# A minibinder for the VIT domain of inter-alpha-trypsin inhibitor heavy chain H5

Let's begin with a phenylalanine. It sits on an exposed strand of our target, the VIT domain of inter-alpha-trypsin inhibitor heavy chain H5 from Pongo abelii, and offers a partner both its backbone and its ring.

Here is the target: VPRQVRLLQRLKTKPLMTEFSVKSTIISRYAFTTVSCRMLNRASEDQDVEFQMQIPAAAFITNFTMLIGEKVYQGEITEREKKSGDRVKEKRNKTTEENGEKGTEIFRASAVIPSKDKAAFFLSYEE

And here is our 63-residue starting minibinder: MEEEVRDEFFRIKRRLREKPDFTVELRADLVEYTDEYRLHEFELRVRTDKGEELRRFYKPYPN

Computed backbone of the complex, before any changes:
């Protein structure tokens, strides 16, 4: 019992969001938005996380950066084949919410946060 | 951070789109963590040509 209980308790420790920020500046017809999110994996095991952000469908993404532990990942959003040892997956899905607000998409990026380590996600876009 | 606070940010942004030049910012920081809850400090800042308004509030979320 103790071994099984300890394992289950470790699996219950989900990544913790320690900081979130979104800022939009509108100048005439241009809107500039930056988003940041920081997460902490307190578990003894590596954990998967997915950064999700609803953005306008016509938004132009100007930057996306992930900091996973001490590693920096920057660049284009692509769907990549899974490979042994690949800890970061980037994917942009177009999802229309049928709540009457057509013209939005959900930006998604997946990563694995190592045990006891941190992650930060930074997204910038214009519209 | 929970949908209610994000929804309020976008609601304010939508309401202000008719005005030129504004900034809206929402920030959430984890300021307390216990076995029972997480406490987040939220700051909502709106800047327009008339000045800046800042609202700060705290919300606990169950673990």
């Amino acid at each position: 019992v103790p071994r099984q209980v300890r394992l289950l308790q470790r699996l219950k420790t989900k990544p913790l969001m320690t900081e979130f920020s979104v800022k939009s500046t509108i100048i005439s017809r241009y809107a500039f938005t930056t988003v940041s999110c920081r997460m902490l994996n307190r578990a003894s095991e590596d954990q998967d996380v997915e950064f999700q952000m609803q953005i306008p469908a016509a938004a132009f993404i100007t930057n996306f950066t992930m900091l996973i532990g001490e590693k920096v990942y920057q660049g284009e959003i692509t769907e990549r084949e899974k490979k042994s040892g690949d800890r970061v997956k980037e994917k942009r899905n177009k999802t229309t919410e049928e709540n009457g607000e057509k013209g939005t998409e959900i930006f998604r990026a997946s990563a694995v946060i190592p045990s006891k380590d941190k992650a930060a996600f930074f997204l910038s876009y214009e519209e | 951070m929970e949908e209610e606070v994000r929804d309020e940010f976008f609601r304010i942004k939508r309401r202000l789109r008719e005005k030129p030049d504004f900034t809206v910012e929402l920030r959430a920081d984890l300021v307390e963590y216990t076995d029972e809850y997480r406490l987040h400090e939220f700051e909502l800042r709106v800047r327009t040509d008339k000045g800046e308004e800042l609202r700060r509030f705290y919300k606990p979320y169950p673990n």

That phenylalanine is Phe20. The binder's first strand pairs with the target's backbone from Thr18 to Ile26, while its helix reaches target Val22, Ser24 and Glu127. Every structure and effect here comes from computer prediction, not measurement. Each mutant is built on, and compared with, the best design so far, which we call the reference.

## 1. Glu2Phe

In terms of predicted binding, Glu2Phe is a large improvement over the reference. The glutamate has no lasting partner, whereas the new ring lies against target Met17 and Phe20, and binder Met1 leaves Phe20. Covering this nonpolar patch probably explains the gain. We carry the mutation forward.

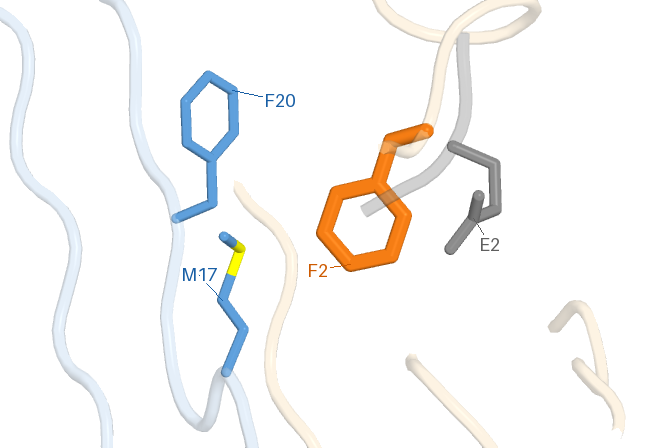
Glu2Phe, with the old side chain gray, the new one orange, and target Met17 and Phe20 blue. Throughout, dashed lines are the polar contacts of just the one model drawn; the text follows the consensus of the predictions, so the two can differ.

## 2. Leu26Phe

If we give the binder Leu26Phe, it is expected to bind worse. This strand position keeps its backbone bond and packing with target Val22, and now reaches Phe20. But binder Arg6 loses target Phe20, and binder Phe10 loses target Met53, so the ring may be crowding the helix away.

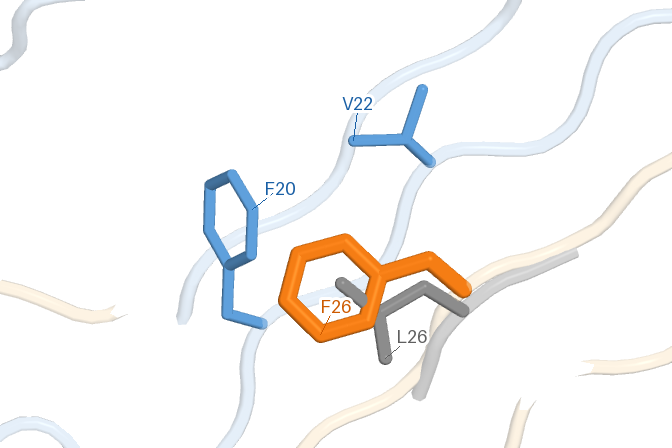
Leu26Phe beside target Phe20 and Val22.

## 3. Glu25Trp

Predicted binding by the Glu25Trp mutant trails that of the reference. Both side chains rest on target Lys23, and tryptophan adds a hydrogen bond to target Ser21. Perhaps a negative charge near that lysine is worth more than the extra bond.

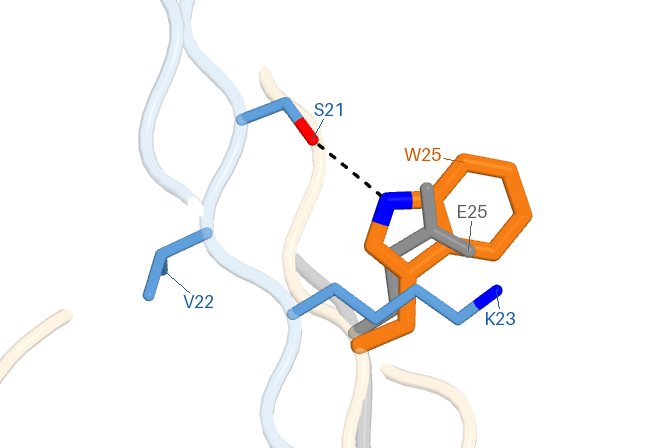
Glu25Trp with target Ser21, Val22 and Lys23.

## 4. Leu26Phe/Arg27Lys

The Leu26Phe/Arg27Lys mutant shows poorer computed binding. Again the ring meets target Phe20 and the same helix contacts disappear. Lysine also loses the salt bridge that arginine makes with target Glu19. Since Leu26Phe is unfavorable alone, we cannot pin the loss on the lysine.

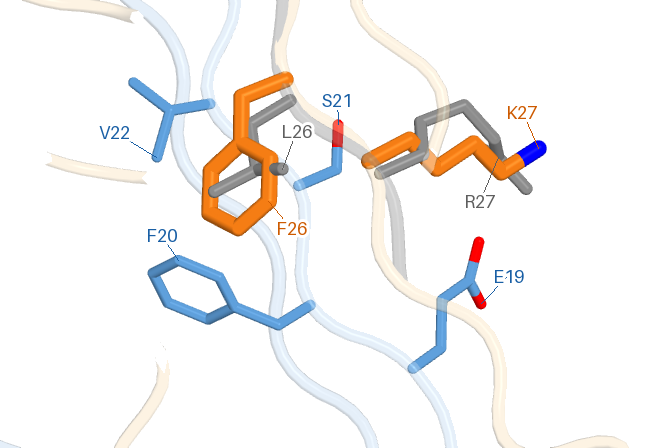
Leu26Phe/Arg27Lys along target Glu19 through Val22.

## 5. Arg6Leu/Val24Ile/Tyr33Glu

With Arg6Leu/Val24Ile/Tyr33Glu, we have a stronger predicted binder than the reference. On the helix, leucine takes over arginine's contact with target Phe20, a nonpolar match for the ring. On the strand, binder Ile24 retains the backbone bond to target Ser24. Binder Glu33 trades tyrosine's packing on target Leu16 and Arg42 for a salt bridge to that arginine. Any of these could contribute, and all three enter the reference.

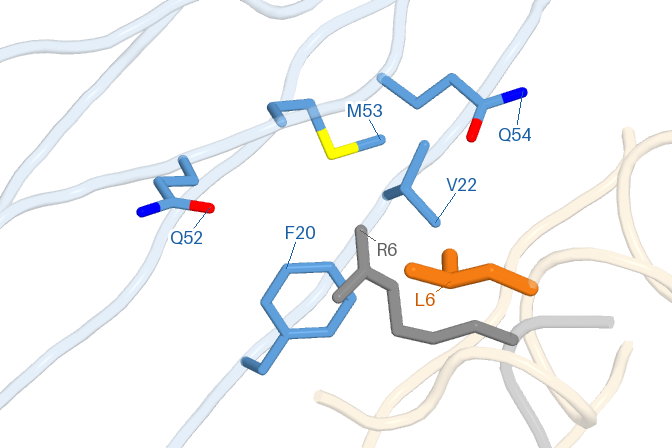
Arg6Leu among target Phe20, Val22, Gln52, Met53 and Gln54.

## 6. Arg38Gln

For modelled binding, Arg38Gln is neither a gain nor a loss. On the binder's second strand, either side chain leans on target Leu16, suggesting that this contact needs no positive charge. We keep arginine.

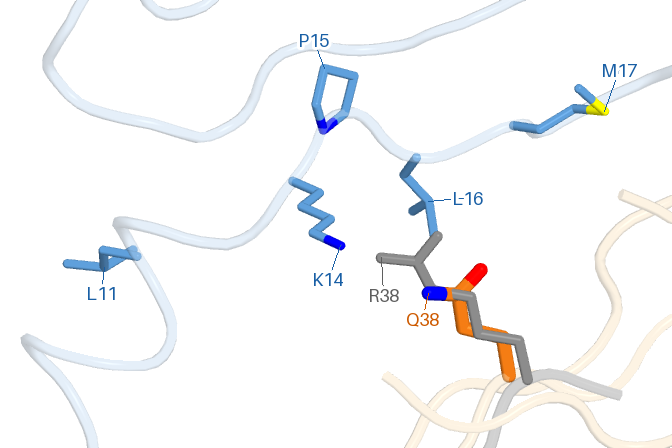
Arg38Gln near target Lys14, Leu16 and Met17.

## 7. Phe9Trp

Give the binder Phe9Trp, and we expect it to bind much as before. The larger helix side chain touches target Ser24 as well as Val22, but binder Lys13 loses its hydrogen bonds to target Ser24 and Thr33. These changes may cancel, and phenylalanine stays.

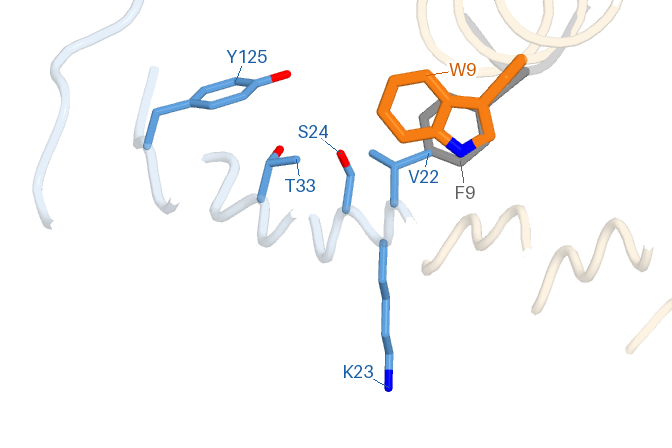
Phe9Trp with target Val22, Ser24, Thr33 and Tyr125.

## 8. Asp21Ile/Leu26Ile/Arg27Ile

Computed binding by Asp21Ile/Leu26Ile/Arg27Ile falls slightly behind the reference. Along the binder's strand, positions 21 and 26 still meet target Ile27 and Val22, respectively, and position 27 settles more closely against target Ser21. Isoleucine generally suits strands, yet binder Leu30 and Arg38 lose their packing on target Thr18 and Leu16, which may account for the small cost.

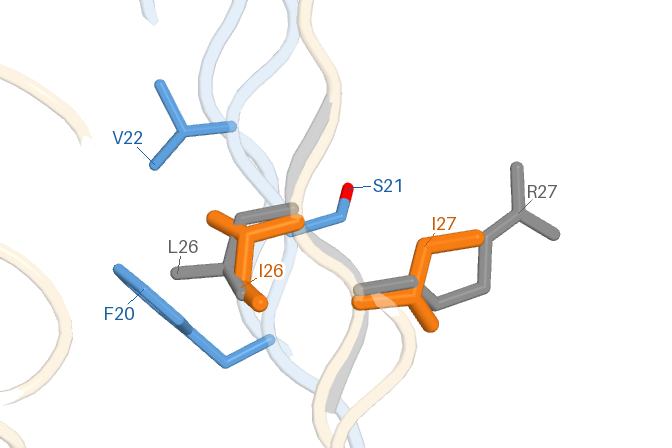
Leu26Ile/Arg27Ile opposite target Phe20, Ser21 and Val22.

## 9. Phe22Ala/Asp29Lys

The Phe22Ala/Asp29Lys mutant shows essentially unchanged predicted binding. Alanine keeps the backbone bond and packing with target Ile26, which binder Leu16 and Arg17 now also touch. Lysine removes a negative charge near target Glu19 but only grazes Thr18. Easing that repulsion brings no evident benefit here, and the reference stands.

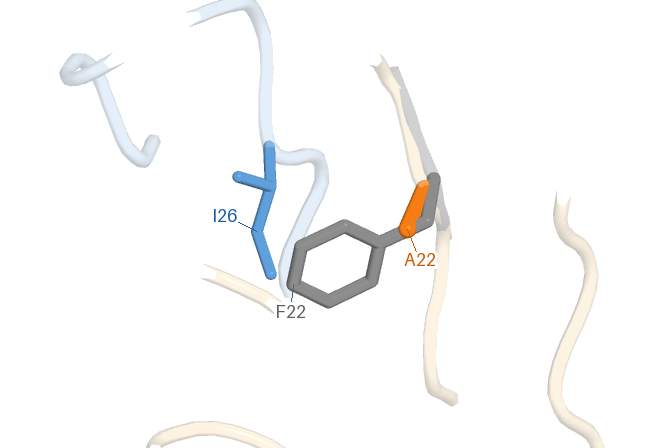
Phe22Ala beside target Ile26.

## 10. Phe22Ala

With Phe22Ala alone, the binder is predicted to be comparable to the reference. The ring's packing on target Ile26 goes, while the backbone bond remains. Binder Leu16 and Arg17 again meet that isoleucine from the helix, plausibly making up for the missing ring. The reference is unchanged.

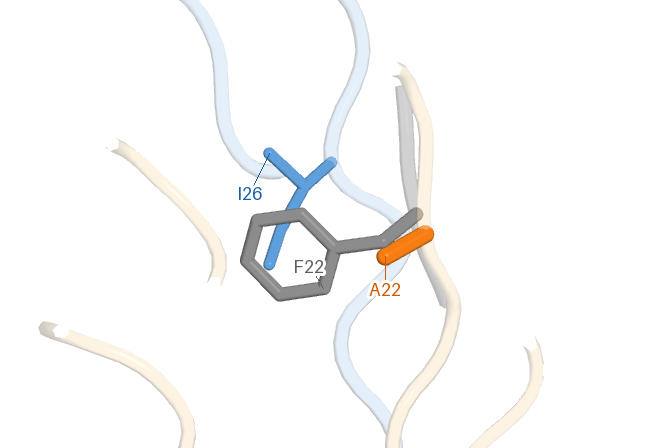
The single mutation Phe22Ala with target Ile26.

## 11. Phe9Tyr/Thr23Leu/Glu33Leu

In predicted binding, Phe9Tyr/Thr23Leu/Glu33Leu is a step backward. Tyrosine stays on target Val22 and adds hydrogen bonds to Ser24, while binder Lys13 loses its bond to target Thr33. Binder position 23 still rests on target Lys23. Binder Leu33 lies against target Leu16 and Arg42, giving up the salt bridge. The lost polar contacts may matter, but we cannot separate the three mutations.

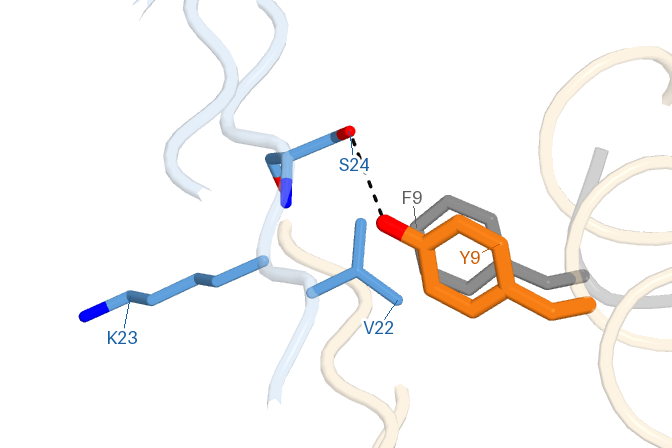
Phe9Tyr next to target Val22, Lys23 and Ser24.

## 12. Ala28Asn/Thr34Tyr

If the binder carries Ala28Asn/Thr34Tyr, it is expected to bind far worse. Asparagine keeps the backbone bond to target Phe20 and adds packing against it, while binder Leu26 stops packing on target Val22. In a binder loop, threonine brushes target Leu11, whereas tyrosine finds no stable partner. A larger, polar group at position 28 may disturb the nonpolar center of the interface, though neither mutation is tested alone.

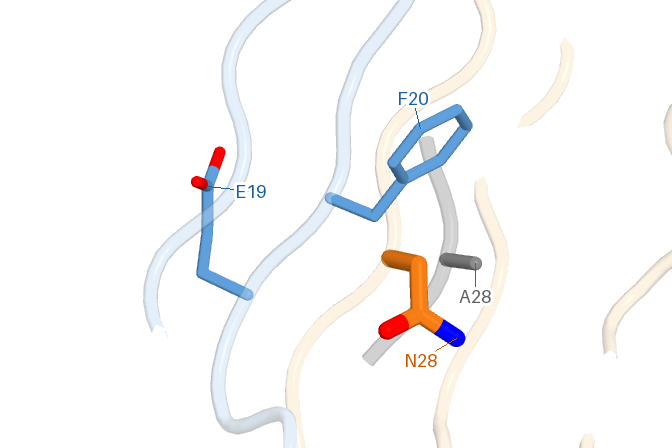
Ala28Asn beside target Glu19 and Phe20.

## 13. Phe22Ala/His40Phe

Modelled binding by Phe22Ala/His40Phe surpasses that of the reference. Alanine retains the contacts with target Ile26, and binder Arg17 gains target Ile26, Ala31 and the backbone of Arg29. Because Phe22Ala alone is neutral, the gain points to His40Phe, by itself or in combination. Yet this second-strand position only skims target Met17 with either side chain, so its contacts leave the gain unexplained. We carry both mutations forward.

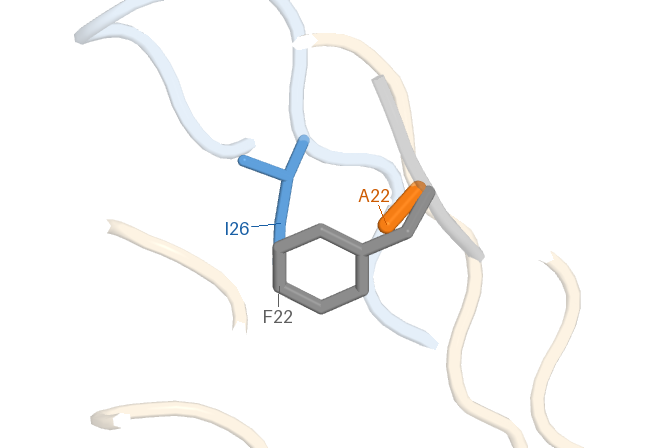
Phe22Ala shown with target Ile26.

## 14. Glu33Val/Arg38Gln

The Glu33Val/Arg38Gln mutant shows about the same computed binding as the reference. Both positions stay against target Leu16, but valine cannot form the salt bridge to target Arg42. That bridge therefore seems dispensable in this setting. We adopt neither mutation.

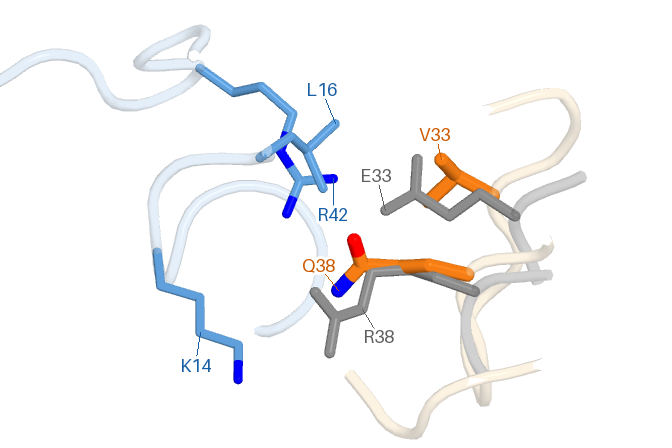
Glu33Val/Arg38Gln with target Lys14, Leu16 and Arg42.

## What this target wants from a binder

The top of our series is mutant 13, which carries Glu2Phe/Arg6Leu/Phe22Ala/Val24Ile/Tyr33Glu/His40Phe and is predicted to bind far better than the start.

Its sequence is: MFEEVLDEFFRIKRRLREKPDATIELRADLVEETDEYRLFEFELRVRTDKGEELRRFYKPYPN

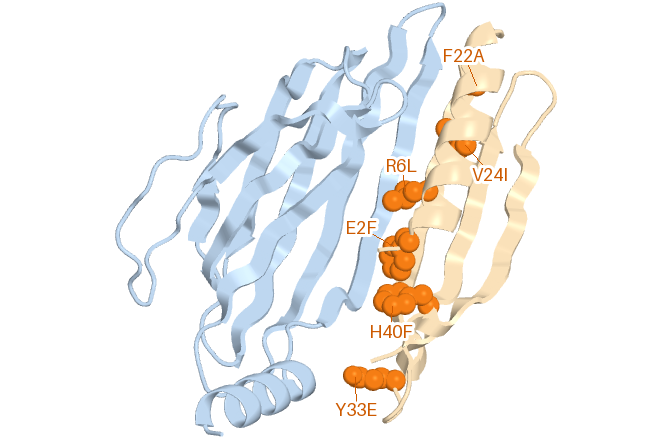
The final complex, with the target pale blue, the binder pale orange, and side chains that differ from the start as orange spheres.

So what do the predictions favor? First, a paired strand, with binder positions 22, 24, 26, 28 and 30 bonded to the backbone of target Ile26, Ser24, Val22, Phe20 and Thr18. Second, nonpolar cover for target Met17, Phe20 and Val22. Binder Phe2 is the clearest single gain, and Leu6, Phe9 and Leu26 complete that cover. Phenylalanine at binder position 40 is also favored, at least alongside Ala22.

Around that center, the best design uses binder Lys13 and Arg17 to answer target Glu127, Arg27 to meet target Glu19, and Glu25 beside target Lys23. Binder positions 22, 29 and 38 tolerate the alternatives tried, and position 33 accepts valine in place of glutamate.

Finally, the predictions argue against phenylalanine at binder position 26, tryptophan at 25 and, most strongly, the Ala28Asn/Thr34Tyr pair. Along the middle of the paired strand, they favor keeping Glu25, Leu26 and Ala28 over bulkier side chains, even ones that add a contact.